User: The target is mouse lymphocyte antigen 6D.

Target sequence: LRCHVCTNSANCKNPQVCPSNFYFCKTVTSVEPLNGNLVRKECANSCTSDYSQQGHVSSGSEVTQCCQTDLCNERLVS

Starting minibinder: SSLEDMDEDEIFLKVLQLLASRNALYNLEQEIGDLIIKIISGEASPSVIRELEKDIKEYEKVERHLRKFKRENPDIVRLVEELFN

Co-folded model of the target and the binder:
């Protein structure tokens, strides 16, 4: 499986071959009111698509997107 | 810059930033209201007062950031207002 693997404040693209037993391409978009967005892309051995809010009012949000096809985490919007 | 000059992923990230800022202000308003109710009902402790001061300062920081964001991204603001009315 190949996934994009990178960390950037914008949509990053960097194709890599995943290690064995990594069956997902994962994108985590961290959204912080004061610090802007951070997009992290990685290979993952487990992945659940999710939206999470931290318990504290000033905490950011995270959007997790999962997919299982070659280089599927290239775009944030399909 | 206009929406026409931005790709869909850039628009997505800017929309997320706007919504996160709005949600933070809404949540801070709710917590500040809850803390004020505690003070009015006689449950004012040093920790309640400290938390209220912290939340007010955070509200001001987020509100300044949101004002700057709206000034720099009027097309994103308009897009979100049209989608979520």
């Amino acid at each position: 499986l190949r996934c994009h693997v990178c960390t950037n404040s914008a949509n990053c693209k960097n194709p890599q071959v995943c290690p064995s037993n990594f069956y997902f391409c994962k994108t985590v978009t961290s959204v912080e009111p004061l610090n802007g967005n951070l997009v992290r892309k990685e290979c993952a051995n487990s992945c659940t698509s999710d939206y999470s809010q931290q318990g504290h009012v000033s905490s950011g949000s995270e959007v997790t997107q999962c997919c299982q096809t070659d280089l599927c985490n290239e775009r944030l919007v399909s | 810059s206009s929406l026409e000059d931005m790709d869909e992923d850039e628009i997505f990230l800017k929309v997320l930033q706007l919504l996160a800022s709005r949600n933070a202000l809404y949540n801070l308003e709710q917590e500040i209201g809850d803390l004020i109710i505690k003070i009015i009902s006689g449950e004012a402790s040093p920790s309640v007062i400290r938390e209220l001061e912290k939340d007010i300062k955070e509200y001001e920081k987020v509100e300044r950031h949101l004002r700057k964001f709206k000034r720099e991204n009027p097309d994103i603001v308009r897009l979100v207002e049209e989608l979520f009315n």

Reply: All structures and binding effects discussed here are predictions, not measurements.

User: The first variant makes L19I, R22Y and E29R in the binder's first helix, where none of the old residues keeps a target contact. Would that be a step backward?

Reply: No, the prediction is more like standing still. The new side chains also make no lasting contact, which probably explains it. The starting design stays.

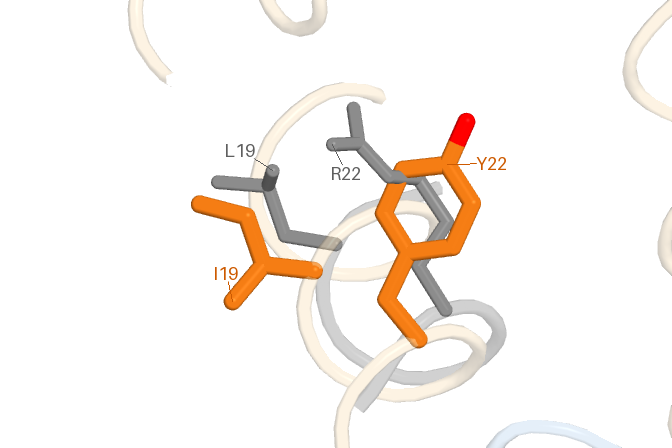
L19I and R22Y, with old side chains gray and new ones orange; target residues, otherwise blue, are too distant to appear. Here and below, any dashes link polar atoms that lie close in one sampled model; only those that persist from model to model count as bonds in the text.

User: Binder Asp9 hydrogen-bonds to target Asn11 and the backbone of Leu76 and Val77, while binder Glu8 and Ser21 only graze the target. Do E8P, D9E and S21I improve on the best design so far?

Reply: No, predicted binding probably declines. Binder Ile21 rests on target Pro33, but the longer Glu9 loses the bond to target Val77. That site may suit aspartate's shorter reach.

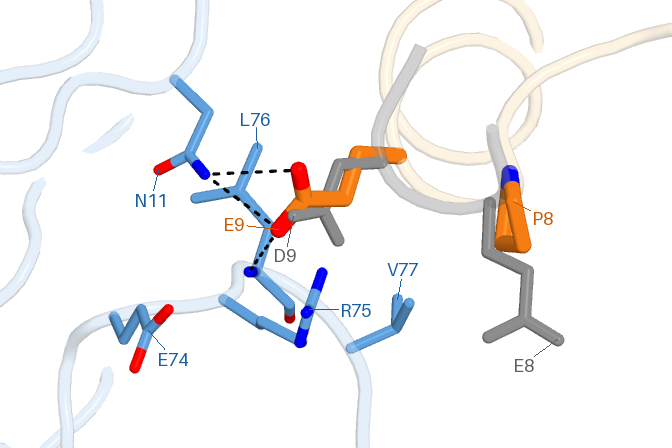
D9E and E8P beside target Asn11, Arg75, Leu76 and Val77.

User: Binder Ala20 lies against target Val31, Glu8 brushes target Val77, and Glu29 has no steady partner. What do E8D, A20V and E29T do to affinity?

Reply: They raise predicted affinity, and all three carry forward. Binder Val20 reaches target Val31, Pro33 and Gly60, while Asp8 and Thr29 make little or no contact. Fuller coverage of that nonpolar patch is the likeliest reason.

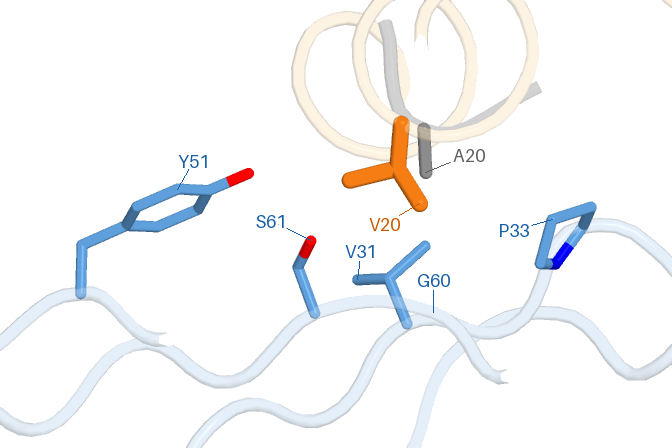
A20V among target Val31, Pro33 and Gly60.

User: Binder Leu16 touches target Val31 and Val63, Lys61 in helix two touches target Leu34, and Glu81 in helix three sits outside the interface. What is the effect of L16A, K61E and E81D?

Reply: Positive, though the predicted gain is slight. All three are kept. Binder Ala16 retains only target Val31, Glu61 still meets target Leu34, and Asp81 stays unengaged. A smaller residue at 16 may let the helix settle more comfortably.

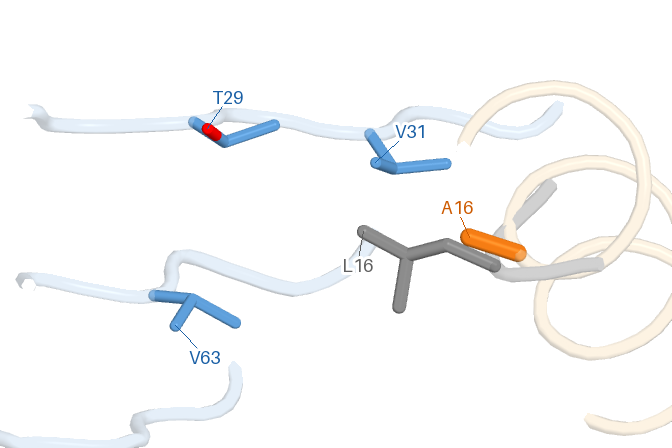
L16A facing target Thr29, Val31 and Val63.

User: Binder Val20 now covers target Val31 through Pro33, Ser21 skims that proline, and Val62 meets target Pro33 and Leu34. Are V20H, S21V and V62I expected to increase affinity?

Reply: No, a large decrease is expected. Binder His20 bonds to target Ser61 and Val21 touches target Pro33, but both His20 and Ile62 lose that proline. Histidine may be too bulky and polar for valine's place.

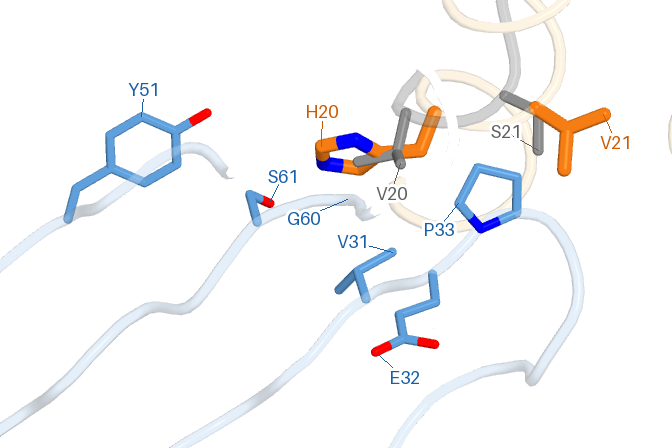
V20H and S21V near target Val31, Pro33 and Ser61.

User: Binder Asp8, Gln17 and Ser21 make only glancing contacts, Gln17 with target Val31, Gly36 and Asn37. Is the D8E, Q17M and S21Y variant a stronger binder?

Reply: No, it is predicted to be far weaker. No reliable bound arrangement emerges, so contacts cannot explain the loss.

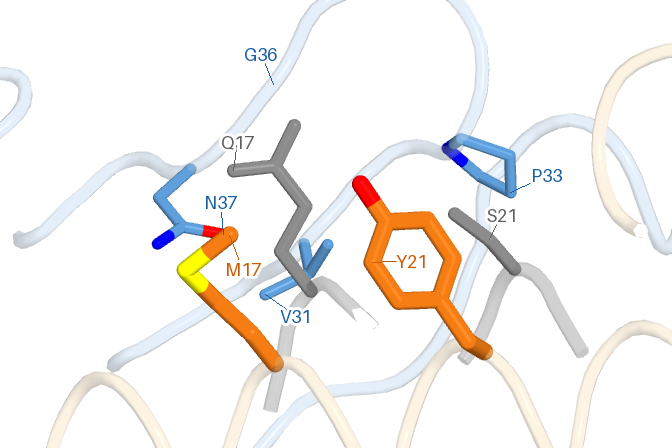
Q17M and S21Y with target Val31, Pro33, Gly36 and Asn37.

User: Binder Asp8 brushes target Arg75 and Val77, Ala16 touches target Val31, and Ser21 skims target Pro33. Would D8E, A16M and S21K be a step backward?

Reply: Yes, modelled binding worsens. Binder Glu8 gains a salt bridge to target Arg75, and Lys21 a backbone bond to target Pro33. Yet Met16 finds no new partner, and contacts with target Ala10 and Asn11 are lost. Methionine's bulk may displace the helix.

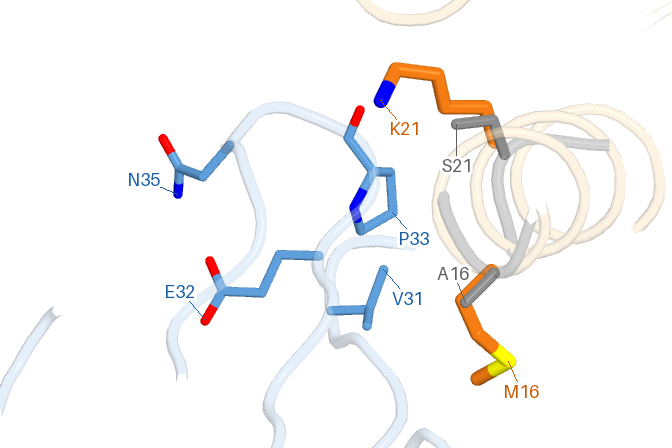
S21K and A16M beside target Val31, Glu32 and Pro33.

User: Binder Ser21, Asn23 and Glu31 lightly touch target Pro33, Gln53 and the His56–Val57 pair, respectively. Do S21K, N23R and E31H improve on the best design so far?

Reply: Yes, predicted binding improves greatly, and all three carry forward. Binder Arg23 lies against target Gln53 and hydrogen-bonds to Tyr51, Ser61 and the Gly60 backbone. Binder Lys21 rests on target Pro33 and bonds to its backbone, while His31 meets target Val57. Arginine's reach and multiple hydrogen-bond donors plausibly suit this polar patch, though its share is not isolated.

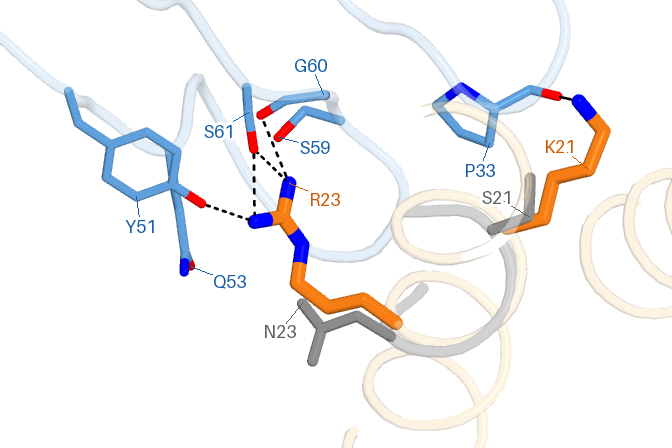
N23R and S21K with target Pro33, Tyr51, Gln53, Gly60 and Ser61.

User: Binder His31 touches target Val57, while binder Asp34 and Ile36 have no lasting contacts. What do H31D, D34S and I36T do to affinity?

Reply: They leave predicted affinity about the same and are not kept. Binder Asp31 preserves the contact and the other two remain unengaged, suggesting tolerant positions.

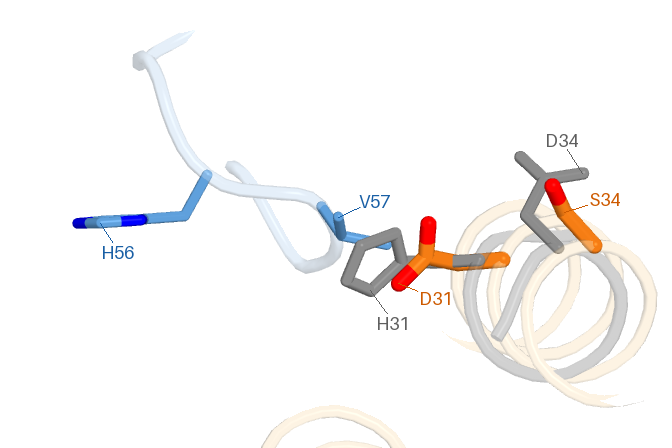
H31D and D34S with target His56 and Val57.

User: Binder Lys21 holds target Pro33, Asn27 grazes target Val57, and His65 leans on target Leu34. What is the effect of K21W, N27F and H65I?

Reply: Negative, as predicted binding falls. Binder Trp21 keeps lysine's contacts, but Phe27 and Ile65 hardly reach the target, and binder Leu13 loses target Asn37. The added hydrophobic surface seems to find little to cover.

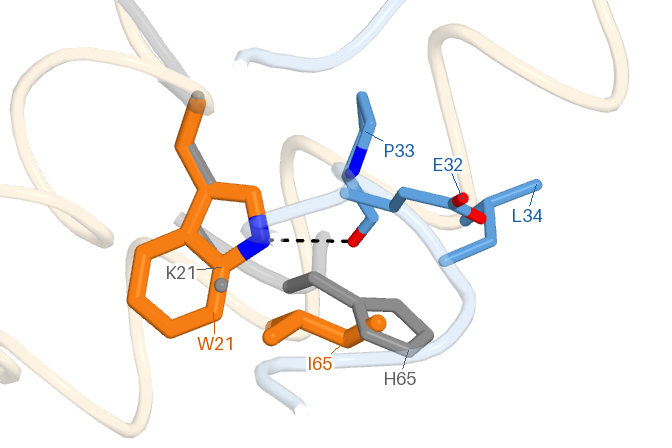
K21W and H65I around target Glu32, Pro33 and Leu34.

User: Binder Leu13 nestles among target Ala10, Asn37, Val39 and Leu76. Binder Gln17 bonds to target Glu32 and Asn37, and Glu58 to target Ser58. Are L13T, Q17Y and E58L expected to increase affinity?

Reply: No, a large decrease is expected, with no dependable placement of the binder. Shrinking a hydrophobic anchor while replacing two hydrogen-bonding residues could be responsible, but there are no contacts to check.

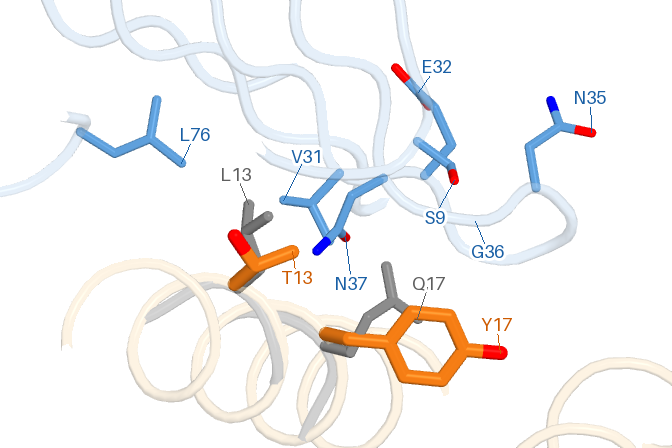
L13T and Q17Y near target Glu32, Asn37 and Leu76.

User: Binder Ser1 and Ile36 lack steady contacts, and His31 meets target Val57. Is the S1N, H31D and I36T variant stronger?

Reply: No, it is predicted to bind about as well, so the best design so far stands. Binder Asp31 again keeps target Val57, and the other two stay outside the interface.

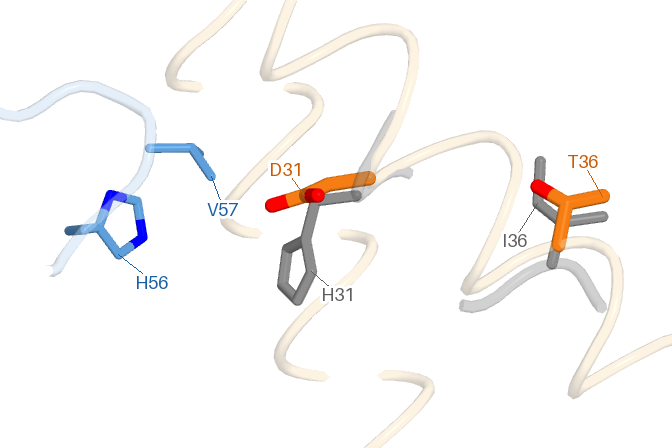
H31D and I36T with target His56 and Val57.

User: Binder Asp9 now adds a salt bridge with target Arg75 to its hydrogen bonds, while binder Ala16 and Val20 share target Val31. Would D9Q, A16L and V20A be a step backward?

Reply: Yes, computed binding worsens sharply. Neutral Gln9 loses the salt bridge and the bond to target Val77, and Ala20 gives up target Pro33 and Gly60. Binder Leu16 adds target Thr29 and Val63, but extra contacts need not mean a better fit.

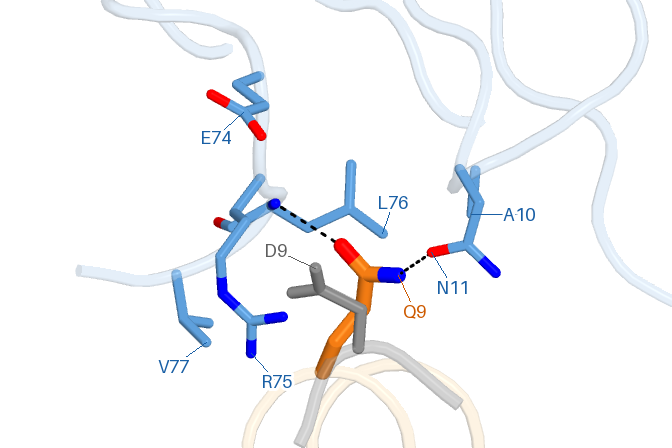
D9Q among target Asn11, Arg75, Leu76 and Val77.

User: Binder Leu13 sits by target Val39 and Leu76, Arg23 bonds to target Tyr51, Gly60 and Ser61, and Glu58 to target Ser58. Do L13H, R23H and E58Y improve on the best design so far?

Reply: No, predicted binding declines steeply. Binder His13 keeps only target Asn37, and His23 only target Gln53, although Tyr58 touches target Leu34 and Ser58. Histidine likely supplies neither leucine's nonpolar fit nor arginine's reach.

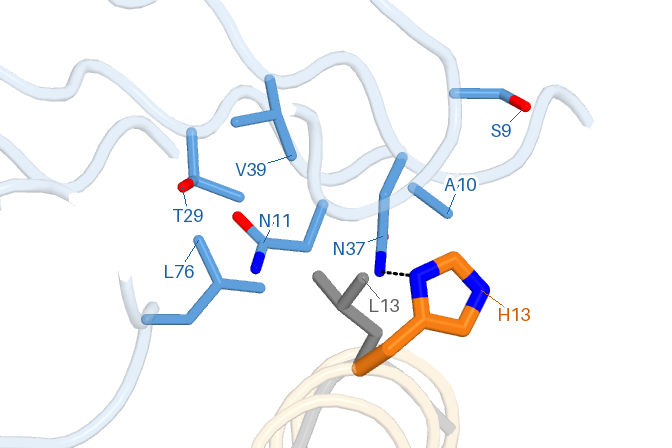
L13H among target Ala10, Asn37, Val39 and Leu76.

User: Binder Ala16 meets target Val31, Val20 spans target Val31, Pro33 and Gly60, and Glu58 bonds to target Ser58. What do A16L, V20P and E58K do to affinity?

Reply: They greatly reduce predicted affinity. Binder Leu16 adds target Thr29 and Val63, but Pro20 loses target Gly60 and Lys58 loses the hydrogen bond. Proline may also distort the helix, since it lacks a backbone amide hydrogen.

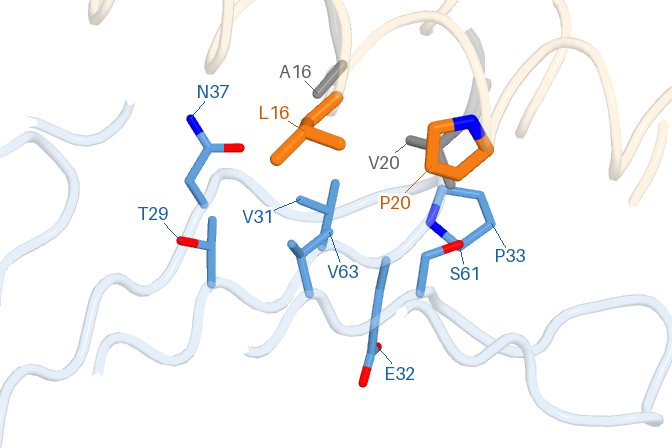
V20P and A16L facing target Thr29, Val31, Pro33 and Val63.

User: Binder His31 rests on target Val57, while Glu82 and Leu83 in helix three have no steady partners. What is the effect of H31E, E82R and L83I?

Reply: Neutral, by prediction, so none is kept. Binder Arg82 and Ile83 remain unengaged, and Glu31 only grazes target Val57, suggesting that this contact matters little.

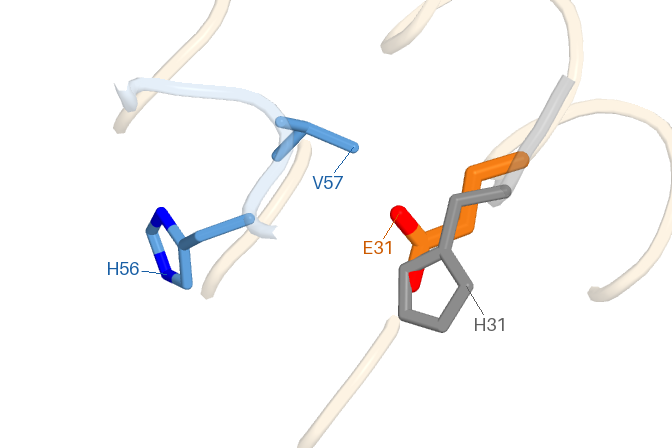
H31E beside target His56 and Val57.

User: Binder Ala16 touches target Val31, His31 touches target Val57, and Asp75 lies outside the interface. Is the A16L, H31E and D75S variant stronger?

Reply: No, it is modelled as far weaker. Binder Leu16 reaches only target Val31, while Leu13 and Gln17 lose hydrogen bonds to the target. Since the barely engaged Glu31 is tolerated in the previous variant and Ser75 makes no steady contact, crowding at 16 is the likeliest cause.

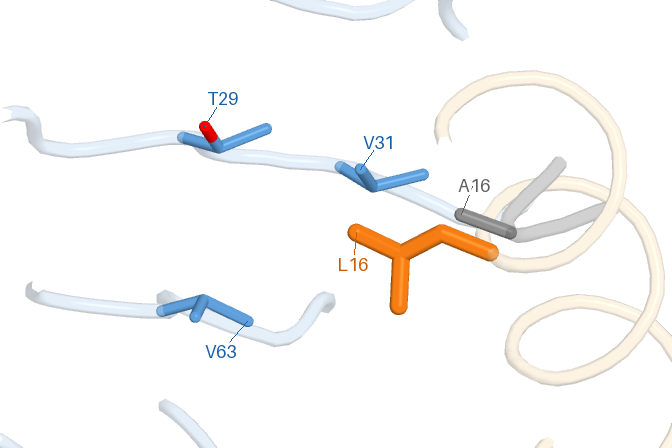
A16L opposite target Thr29, Val31 and Val63.

User: Binder Val20 covers the patch around target Val31, Arg23 bonds around target Ser61, and His31 meets target Val57. Would reverting them with V20A, R23N and H31E give a stronger binder?

Reply: No, predicted binding is far weaker. All three now merely skim the target. Because H31E appears tolerable, the loss probably comes from positions 20 and 23, though this variant cannot separate them.

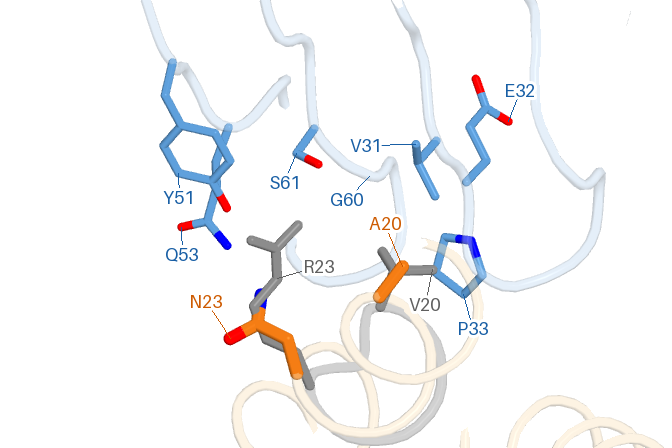
V20A and R23N with target Val31, Pro33, Tyr51, Gln53 and Ser61.

User: Which design is best overall?

Reply: The one carrying E8D, L16A, A20V, S21K, N23R, E29T, E31H, K61E and E81D. It is predicted to bind far better than the start, with a confidently modelled interface.

Final sequence: SSLEDMDDDEIFLKVAQLLVKRRALYNLTQHIGDLIIKIISGEASPSVIRELEKDIKEYEEVERHLRKFKRENPDIVRLVDELFN

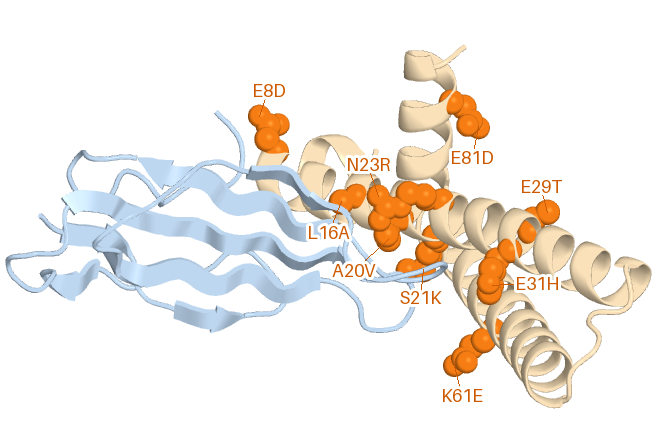
The final complex, with the target pale blue, the binder pale orange and side chains that differ from the start as orange spheres.

User: What does this target want from a binder?

Reply: The predictions favor a first helix that combines closely fitted nonpolar residues with polar anchors, although grouped replacements make each preference an inference. At binder position 9 they favor aspartate, for target Asn11, Arg75 and the nearby backbone. At 13 they favor leucine, among target Ala10, Val39 and Leu76. Over target Val31, they favor a small alanine at 16 paired with valine at 20.

Hydrogen bonds come from binder Gln17 to target Glu32 and Asn37, Lys21 to target Pro33, and the long Arg23 to target Tyr51, Gly60 and Ser61. The second helix adds support, with Glu58 on target Ser58 and positions 61, 62 and 65 around target Leu34. Binder position 31 accepts histidine or either acidic residue.

The predictions argue against bulk at 16, polar replacements at 13, giving up aspartate at 9, shortening the side chain at 23, and alanine, histidine or proline at 20.